A nanobody against a Snodgrassella peptidase

We start with a nanobody of 122 residues, modelled lying along a helical stretch of a peptidase from Snodgrassella. The target sequence may be just one domain of that protein.

Target: MSVIYNQDEEIIAICRHWLEQAVIGLNLCPFARKPYNLKRLRFSISHARHLDAFLEFIEQEIQLLLQTPAHETETTLIIEPSLFTDFETFLDAVTLAEDVLQEIGANGIIQIAPFHPEFQFADEPKDDISNYTNRSPYPILHLIRESSIDQAIAAFPDAATIYERNKALLREMGMEGWTKLAIEYPLQKSK

Starting nanobody: QVQLQESGGGLVQAGGSLRLSCAASGNTQGIRLMGWYRQAPGKEREFVAGITKRGITSYADSVKGRFTISRDNAKNTVYLQMNSLKPEDTAVYYCAVIFMSMDGSPILSRYWGQGTQVTVSS

Folding the sequences together gives this model.
Amino acid sequence: MSVIYNQDEEIIAICRHWLEQAVIGLNLCPFARKPYNLKRLRFSISHARHLDAFLEFIEQEIQLLLQTPAHETETTLIIEPSLFTDFETFLDAVTLAEDVLQEIGANGIIQIAPFHPEFQFADEPKDDISNYTNRSPYPILHLIRESSIDQAIAAFPDAATIYERNKALLREMGMEGWTKLAIEYPLQKSK
Amino acid sequence: QVQLQESGGGLVQAGGSLRLSCAASGNTQGIRLMGWYRQAPGKEREFVAGITKRGITSYADSVKGRFTISRDNAKNTVYLQMNSLKPEDTAVYYCAVIFMSMDGSPILSRYWGQGTQVTVSS
């Protein structure tokens, strides 16, 4: 019996491992755990060859999420495995994706959160381990419903401490602990 | 950046009512929840009630059925109607907001008002 191999399946498997071991396993993001555990998190891979095609793909995924009940798809991870290896180029694409939200009237309804292999918080050194809260195996745009954010905050009013807790956890864990999670970074060169 | 103005505290007899209000000003676009915490002498500050901008409410078990939170989004003002007050409700009540900013992932911060004393006499 032949097995159908799919490069997309490998990309999703790598991202799923990261999500399970880091994002959920270390409780780094309060907006991902519930949708993932309830099988309401959609993985979507972009095969766009250039920026304009990517922005059209983003618009299609935003429209799909808006038209889908939250109990079927609460949130979407859009994976772009090729166009945005450079972090600064990725940030430009994120800005344009925010413009797409506004253009179609979804600003205030859908929120975009970026993840990238080279992610760096604005006020952190590049090598600070706190950046790893957002260092995904591939460039990712996370589409989050504003209503889901509000529901999570109402259920956990103490969630306001999670950002500082994440930084402390990662700094105590160190790079040795991170490496033990066995998260792959296929776009990075060997160190 | 976010400034909170509380009012409505005071002294009241057990069984009485008070209404607290808290108005937010400044950079209010990131406010996701407004509400109250309270702190009695010798105790830790505890959550009392909160309301999100979409109107989802949350209450501590000790106040359910007696306290009602509401919000005027046009004024960025939240109200706490406190009925059937008991001596154990005596505390400093702090207006609080949960503010969301974006730097990568959503980052949640909590800002406090100066507090207003509520005293319930027996």
């Amino acid at each position: 019996m032949s097995v159908i191999y799919n490069q997309d399946e490998e990309i999703i498997a790598i991202c799923r491992h990261w999500l399970e071991q880091a994002v959920i396993g270390l409780n780094l993001c309060p907006f991902a755990r519930k949708p993932y555990n309830l099988k309401r998190l959609r993985f979507s891979i972009s095969h766009a060859r250039h920026l304009d095609a990517f922005l059209e793909f983003i618009e299609q995924e935003i429209q799909l999420l808006l038209q889908t009940p939250a109990h079927e798809t609460e949130t979407t991870l859009i994976i772009e495995p090729s166009l945005f290896t450079d972090f600064e180029t990725f940030l430009d694409a994120v800005t344009l994706a925010e413009d797409v939200l506004q253009e179609i009237g979804a600003n205030g309804i859908i929120q975009i959160a970026p993840f990238h292999p080279e992610f760096q918080f604005a006020d952190e050194p590049k090598d600070d381990i706190s950046n790893y809260t957002n260092r995904s195996p591939y460039p990712i745009l996370h589409l989050i419903r504003e209503s889901s954010i509000d529901q999570a905050i109402a259920a956990f009013p103490d969630a306001a401490t999670i950002y500082e807790r994440n930084k402390a956890l990662l700094r105590e864990m160190g790079m040795e602990g991170w490496t033990k999670l066995a998260i792959e970074y296929p776009l990075q060169k060997s160190k | 950046q976010v400034q909170l103005q509380e009012s409505g505290g005071g002294l009241v007899q057990a069984g009485g009512s008070l209404r607290l209000s808290c108005a937010a000003s400044g950079n209010t676009q990131g406010i996701r929840l407004m509400g109250w915490y309270r702190q009695a002498p010798g105790k830790e500050r505890e959550f009392v009630a909160g309301i999100t901008k979409r109107g989802i409410t949350s209450y501590a078990d000790s106040v359910k059925g007696r306290f009602t939170i509401s919000r005027d989004n046009a004024k960025n003002t939240v109200y706490l109607q406190m009925n059937s007050l008991k001596p154990e409700d005596t505390a400093v009540y702090y207006c609080a907001v949960i503010f969301m900013s974006m730097d990568g992932s959503p980052i949640l911060s909590r800002y406090w008002g100066q507090g207003t004393q509520v005293t319930v006499s027996s």

The structures and effects on binding that follow are a prediction model's presumably reasonable guesses, and none has been measured. Residues are numbered sequentially along each chain, not by an antibody scheme.

The nanobody's CDR1 and CDR2 loops meet the target's helical surface from E146 to A154, where binder residues R32 and R54 form salt bridges. Framework residue F47 rests against target P157. CDR3 spreads further, reaching the target's strand at Q111, its loops at F31 and F121, and its helical residues D158 and Y163. Each variant makes one change to the nanobody and is compared with the baseline, the best design so far.

1. R32->M, in CDR1, is predicted to bind better. The arginine forms salt bridges with target E146 and D150 and touches I153. Methionine gives up the charge and lies against both I149 and I153. The acids find other partners in CDR2: binder K53 pairs with E146, while T52 and the backbone of R54 hydrogen bond to D150. Although binder M102 loses touch with target Q111, the likely lesson is that this spot suits a hydrophobic side chain when neighbours can serve the acids. M32 joins the baseline.

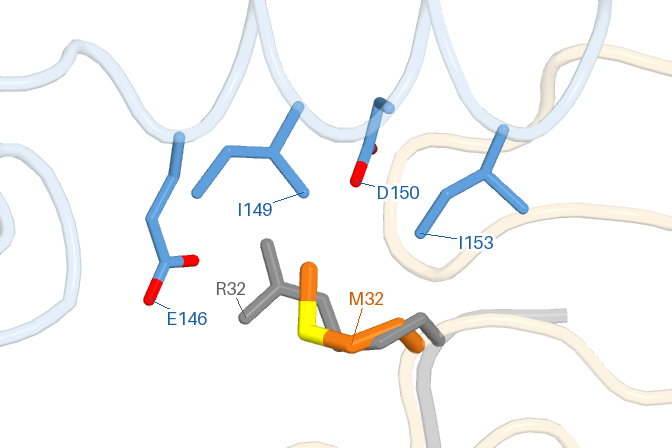
R32->M beside target E146, I149, D150 and I153, with the old side chain gray, the new one orange and the target's residues blue. Here and below, any dashes link polar atoms that lie close in one sampled model; only those that persist from model to model count as bonds in the text.

2. D103->N, in CDR3, ranks far higher. The aspartate touches target F121 and hydrogen bonds to the backbone of A122, but sits close to another negative charge, target D123. Asparagine keeps those contacts and adds hydrogen bonds to Y163, to the side chain and backbone of D123, and between its own backbone and that of A122. A neutral amide of nearly the same shape apparently turns repulsion into attraction, outweighing the loss of binder M100's contact with target I149. We carry N103 forward.

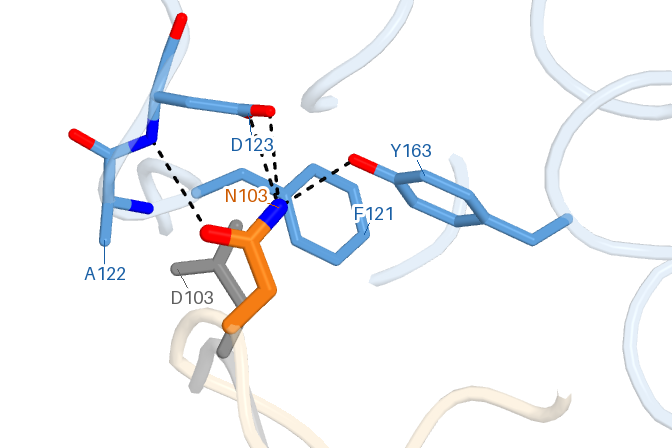
D103->N with target F121, A122, D123 and Y163.

3. L108->F, in CDR3, comes out far behind in the prediction. Leucine nestles among target I153, A159 and A160, whereas phenylalanine leaves them and meets F31. Binder N103 also loses its hydrogen bonds to target D123 and its backbone pairing with A122. The ring is probably too bulky for the leucine's niche and disturbs the rest of the loop. Leucine stays.

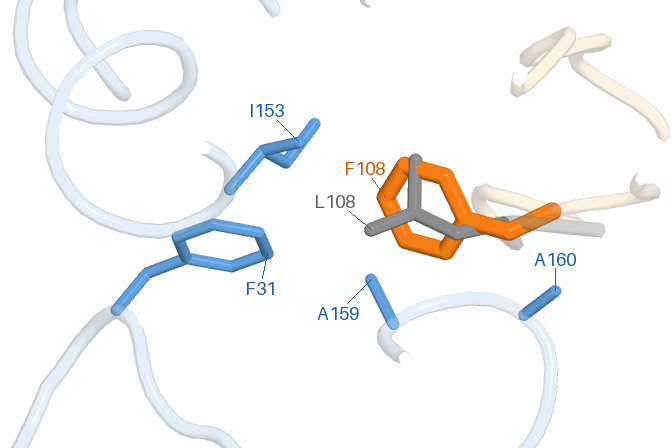
L108->F among target F31, I153, A159 and A160.

4. R110->Q, late in CDR3, ranks about the same. The salt bridge to target D158 disappears, and glutamine rests against A160, a contact that binder L108 loses. Either the bridge is worth little, as is common for charge pairs exposed to water, or the new contact compensates. The baseline keeps R110.

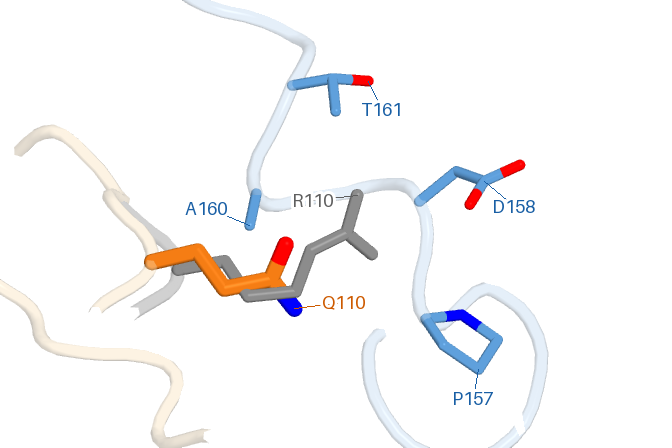
R110->Q near target P157, D158, A160 and T161.

5. P106->L, in CDR3, is predicted to bind worse. Both side chains touch A113 on the target's strand, so the notable differences lie elsewhere. Binder N103 loses its hydrogen bonds to target A122, and binder I107 replaces it against F121. Proline restricts the backbone, and plausibly holds the loop in the shape N103 needs. We keep the proline.

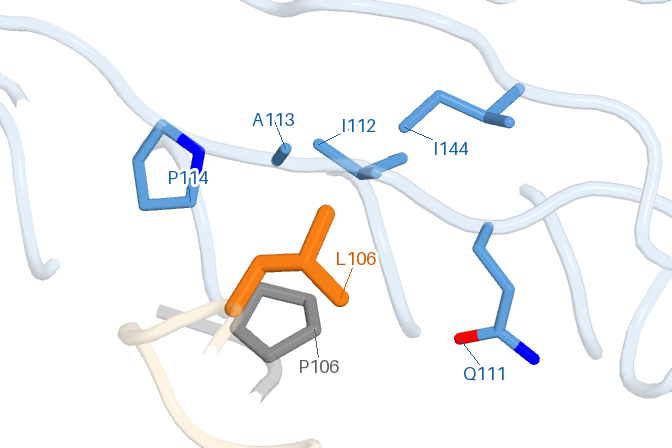
P106->L beside target Q111, I112, A113, P114 and I144.

6. T52->Y, in CDR2, ranks far lower. Threonine fits against target D150 and A154 and hydrogen bonds to D150. With tyrosine, the model cannot place the nanobody reliably, so there are no new contacts to read. A large ring may simply lack room so close to the helix. T52 remains.

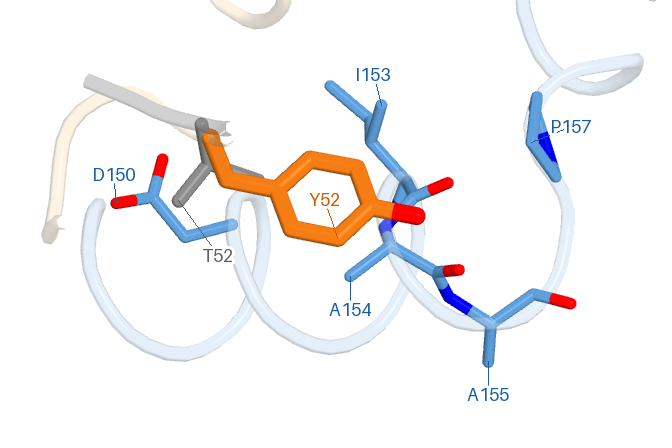
T52->Y, with the variant laid onto the earlier design's pose, near target D150, I153, A154, A155 and P157.

7. L33->I, in CDR1, is much less likely to bind, by the model. Leucine leans on target I153, while the isoleucine variant has no dependable docked position. The two residues share size and hydrophobicity, which points to shape: isoleucine branches next to the backbone and may fit poorly against the helix or within the nanobody itself. The change is dropped.

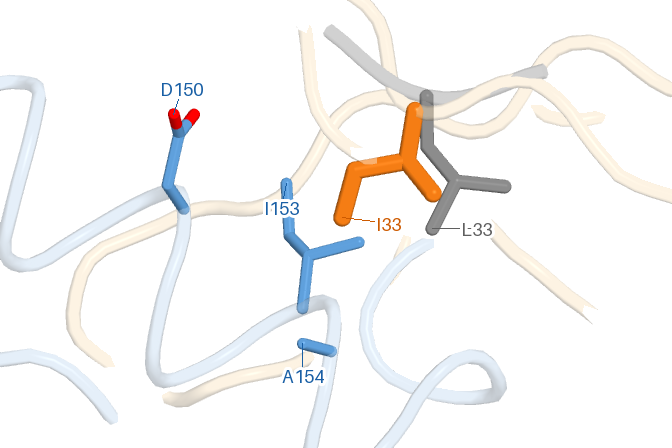
L33->I, with the variant laid onto the earlier design's pose, near target D150, I153 and A154.

8. G104->W, in CDR3, is predicted to bind far worse. Glycine only grazes target P114, F119 and A122. Tryptophan reaches target L91, and binder R110 gains contact with A160, but hydrogen bonds go missing between binder N103 and target A122 and between binder T52 and target D150. Accommodating the rigid double ring seems to cost more than it returns. The baseline is unchanged.

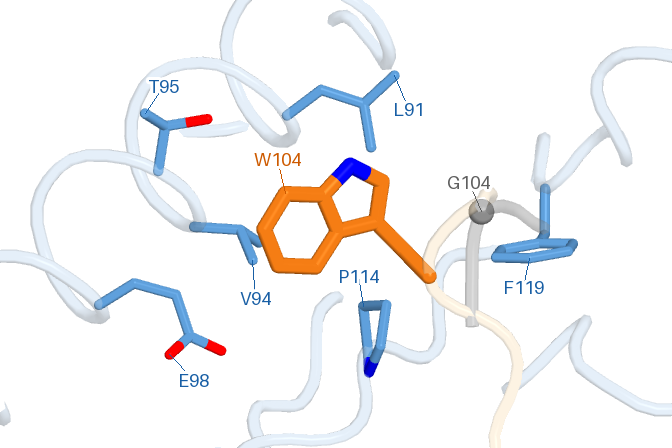
G104->W with target L91, V94, T95, E98, P114 and F119.

9. G104->H, at the same CDR3 position, also ranks far lower. Of the glycine's faint contacts, histidine retains only a brush with target P114. Binder I107 picks up target F121, but N103 loses its hydrogen bond to Y163 and its backbone pairing with A122. This smaller ring appears to unsettle its neighbour without finding a hold of its own, and it is not adopted.

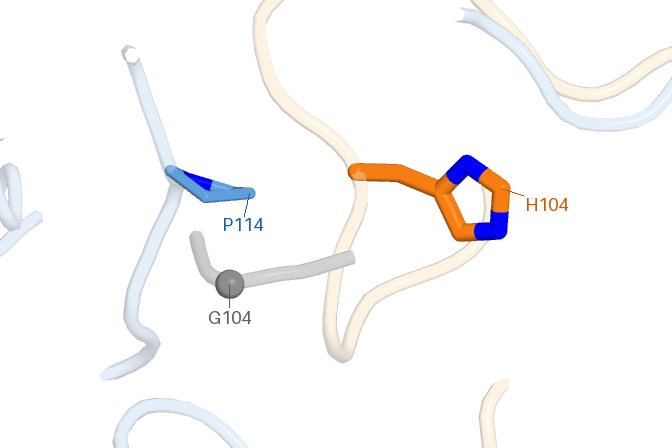
G104->H beside target P114, with the old binder laid onto the new pose.

10. M100->S, in CDR3, falls far behind in the prediction. Methionine lies against Q111 on the target's strand, and with serine the model settles on no trustworthy complex. One contact hardly explains so large an effect. The long, nonpolar side chain may also fill space that supports the loop. M100 stays.

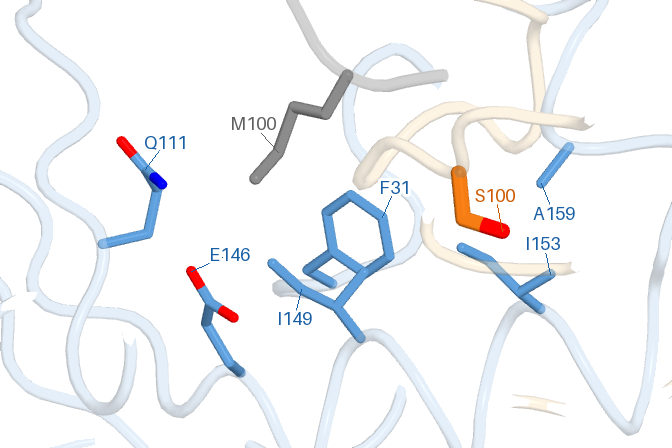
M100->S, with the variant laid onto the earlier design's pose, near target F31, Q111, E146, I149, I153 and A159.

11. L33->V, back in CDR1, ranks far worse. The leucine's contact with target I153 again gives way to an uncertain placement of the nanobody. Valine is shorter than leucine and, like isoleucine, branches beside the backbone. Together the two variants suggest that hydrophobicity is not enough here and that leucine's shape matters, so we retain it.

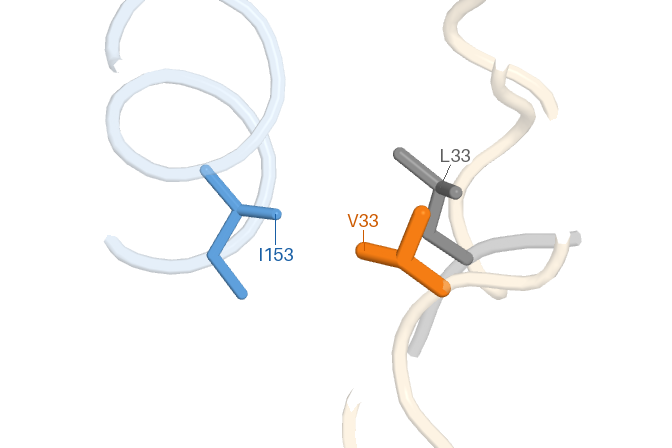
L33->V beside target I153.

12. M102->T, in CDR3, leaves predicted binding about where it was. Neither methionine nor threonine holds a consistent contact with the target, although binder P106 now touches target I112. A side chain so little engaged can apparently become smaller and more polar at little cost. The baseline keeps M102.

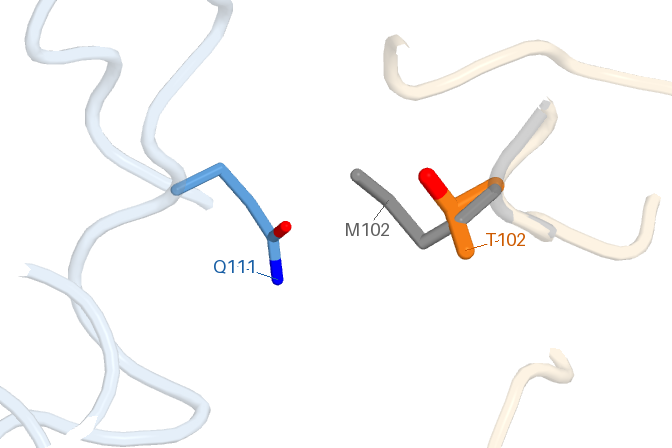
M102->T near target Q111.

13. S109->L, in CDR3, ranks level with the baseline. Serine skims target A160, and leucine merely skims A160 and Y163. Binder M100 regains contact with target I149, with no evident benefit. Added hydrophobic bulk presumably earns little where it is hardly buried, and S109 stays.

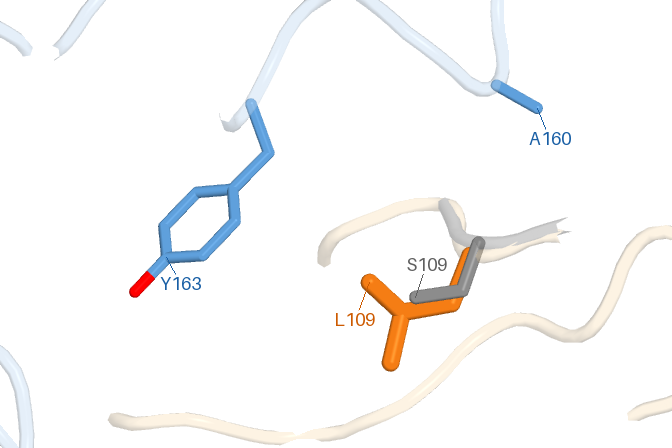
S109->L near target A160 and Y163.

14. G104->R, in CDR3, comes out ahead in the prediction. Where glycine makes only glancing contact, arginine lies against target L91, F119 and A122 and hydrogen bonds to the backbone of Q120. Binder N103 loses its backbone pairing with A122 and its bond to the backbone of D123, but retains its other hydrogen bonds. That A122 pairing also vanishes with tryptophan and histidine, so its loss alone cannot explain their outcomes. The difference is probably that a long, flexible chain can follow this surface and offer a hydrogen bond at its tip, as the rings do not. R104 enters the baseline.

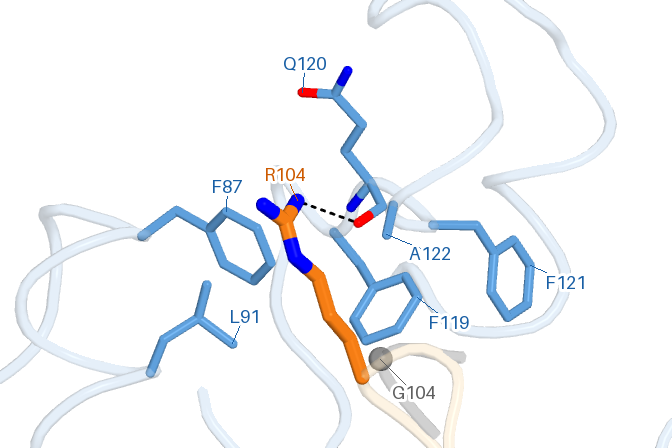
G104->R with target F87, L91, F119, Q120, F121 and A122.

15. M102->R, in CDR3, makes no clear difference to the ranking. Methionine now lightly touches target Q111. Arginine forms a salt bridge with target E98 and a hydrogen bond to the backbone of I112, while binder P106 loses contact with Q111. The new bonds may only repay that loss and the cost of taking charged groups out of water. As with threonine, the position looks tolerant, and methionine remains.

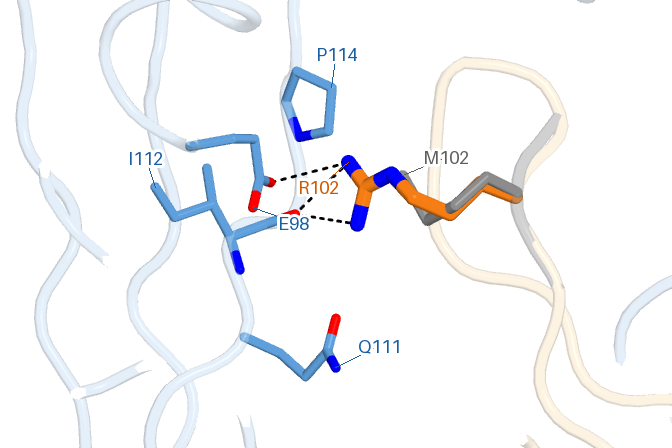
M102->R with target E98, Q111, I112 and P114.

16. R54->H, in CDR2, ranks on a par with the baseline. Arginine forms salt bridges with target E146 and D150, touches S147 and hydrogen bonds to the backbone of G108. Histidine gives these up, yet still lies against both acids and hydrogen bonds to D150 through side chain and backbone. Contacts also lapse between binder P106 and target Q111, and binder L108 and target A159. The even outcome suggests that a polar partner for D150 can suffice without a full charge. We keep R54.

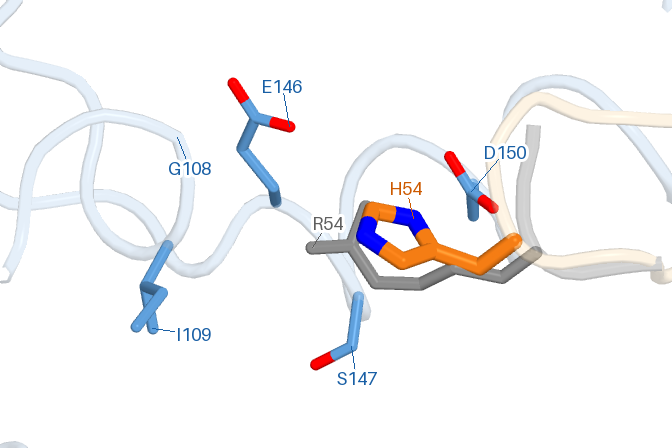
R54->H with target G108, I109, E146, S147 and D150.

17. N103->E, in CDR3, is less likely to bind, by the model. Asparagine touches target F121 and hydrogen bonds to A122, D123 and Y163. Glutamate keeps only a faint contact with A122, and binder P106 loses target Q111. The longer side chain brings negative charge back near D123, so this result and the original aspartate both suggest that an acid is unwelcome here. N103 is retained.

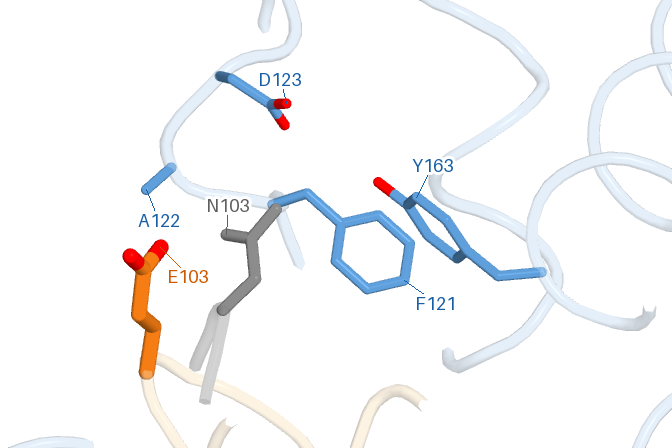
N103->E with target F121, A122, D123 and Y163.

The best design overall is variant 14, carrying R32->M + D103->N + G104->R. It ranks far higher than the starting nanobody, and the model is confident in its interface.

Final nanobody: QVQLQESGGGLVQAGGSLRLSCAASGNTQGIMLMGWYRQAPGKEREFVAGITKRGITSYADSVKGRFTISRDNAKNTVYLQMNSLKPEDTAVYYCAVIFMSMNRSPILSRYWGQGTQVTVSS

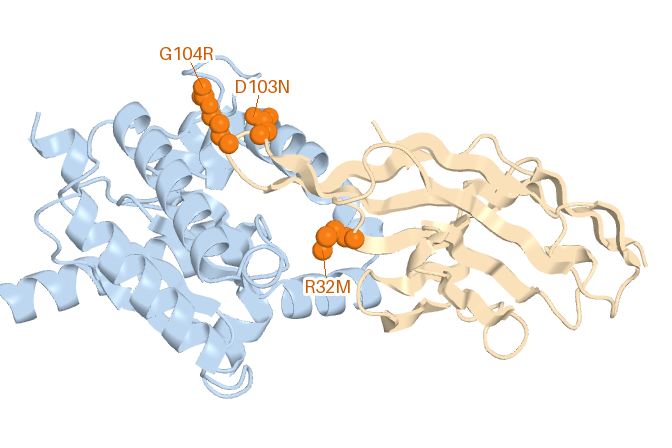
The whole final complex, with the target pale blue, the binder pale orange and the side chains that differ from the start shown as orange spheres.

So what does this target want? Along its helical surface, the predictions favor closely fitted hydrophobic side chains: binder M32 against target I149 and I153, L33 against I153, and L108 among I153, A159 and A160. Beside these they favor a small residue at binder position 52, where threonine bonds to target D150, with polar CDR2 side chains serving the nearby acids. Binder F47, I56, S58, I98, S105 and I107 also form part of the interface, though no variant tests them.

At the target's loop from F119 to D123, the predictions favor a neutral amide at binder position 103 and a long, flexible arginine at 104. They also favor M100 and P106 against the target's strand, perhaps partly as supports for CDR3. Binder positions 54, 102, 109 and 110 tolerate the changes tried, and gaining or losing a salt bridge is by itself a poor guide to rank.

The changes to avoid, by the model, are an acid at binder position 103, aromatic rings at 52, 104 or 108, branching next to the backbone at 33, shrinking M100 to serine, and trading P106 for leucine.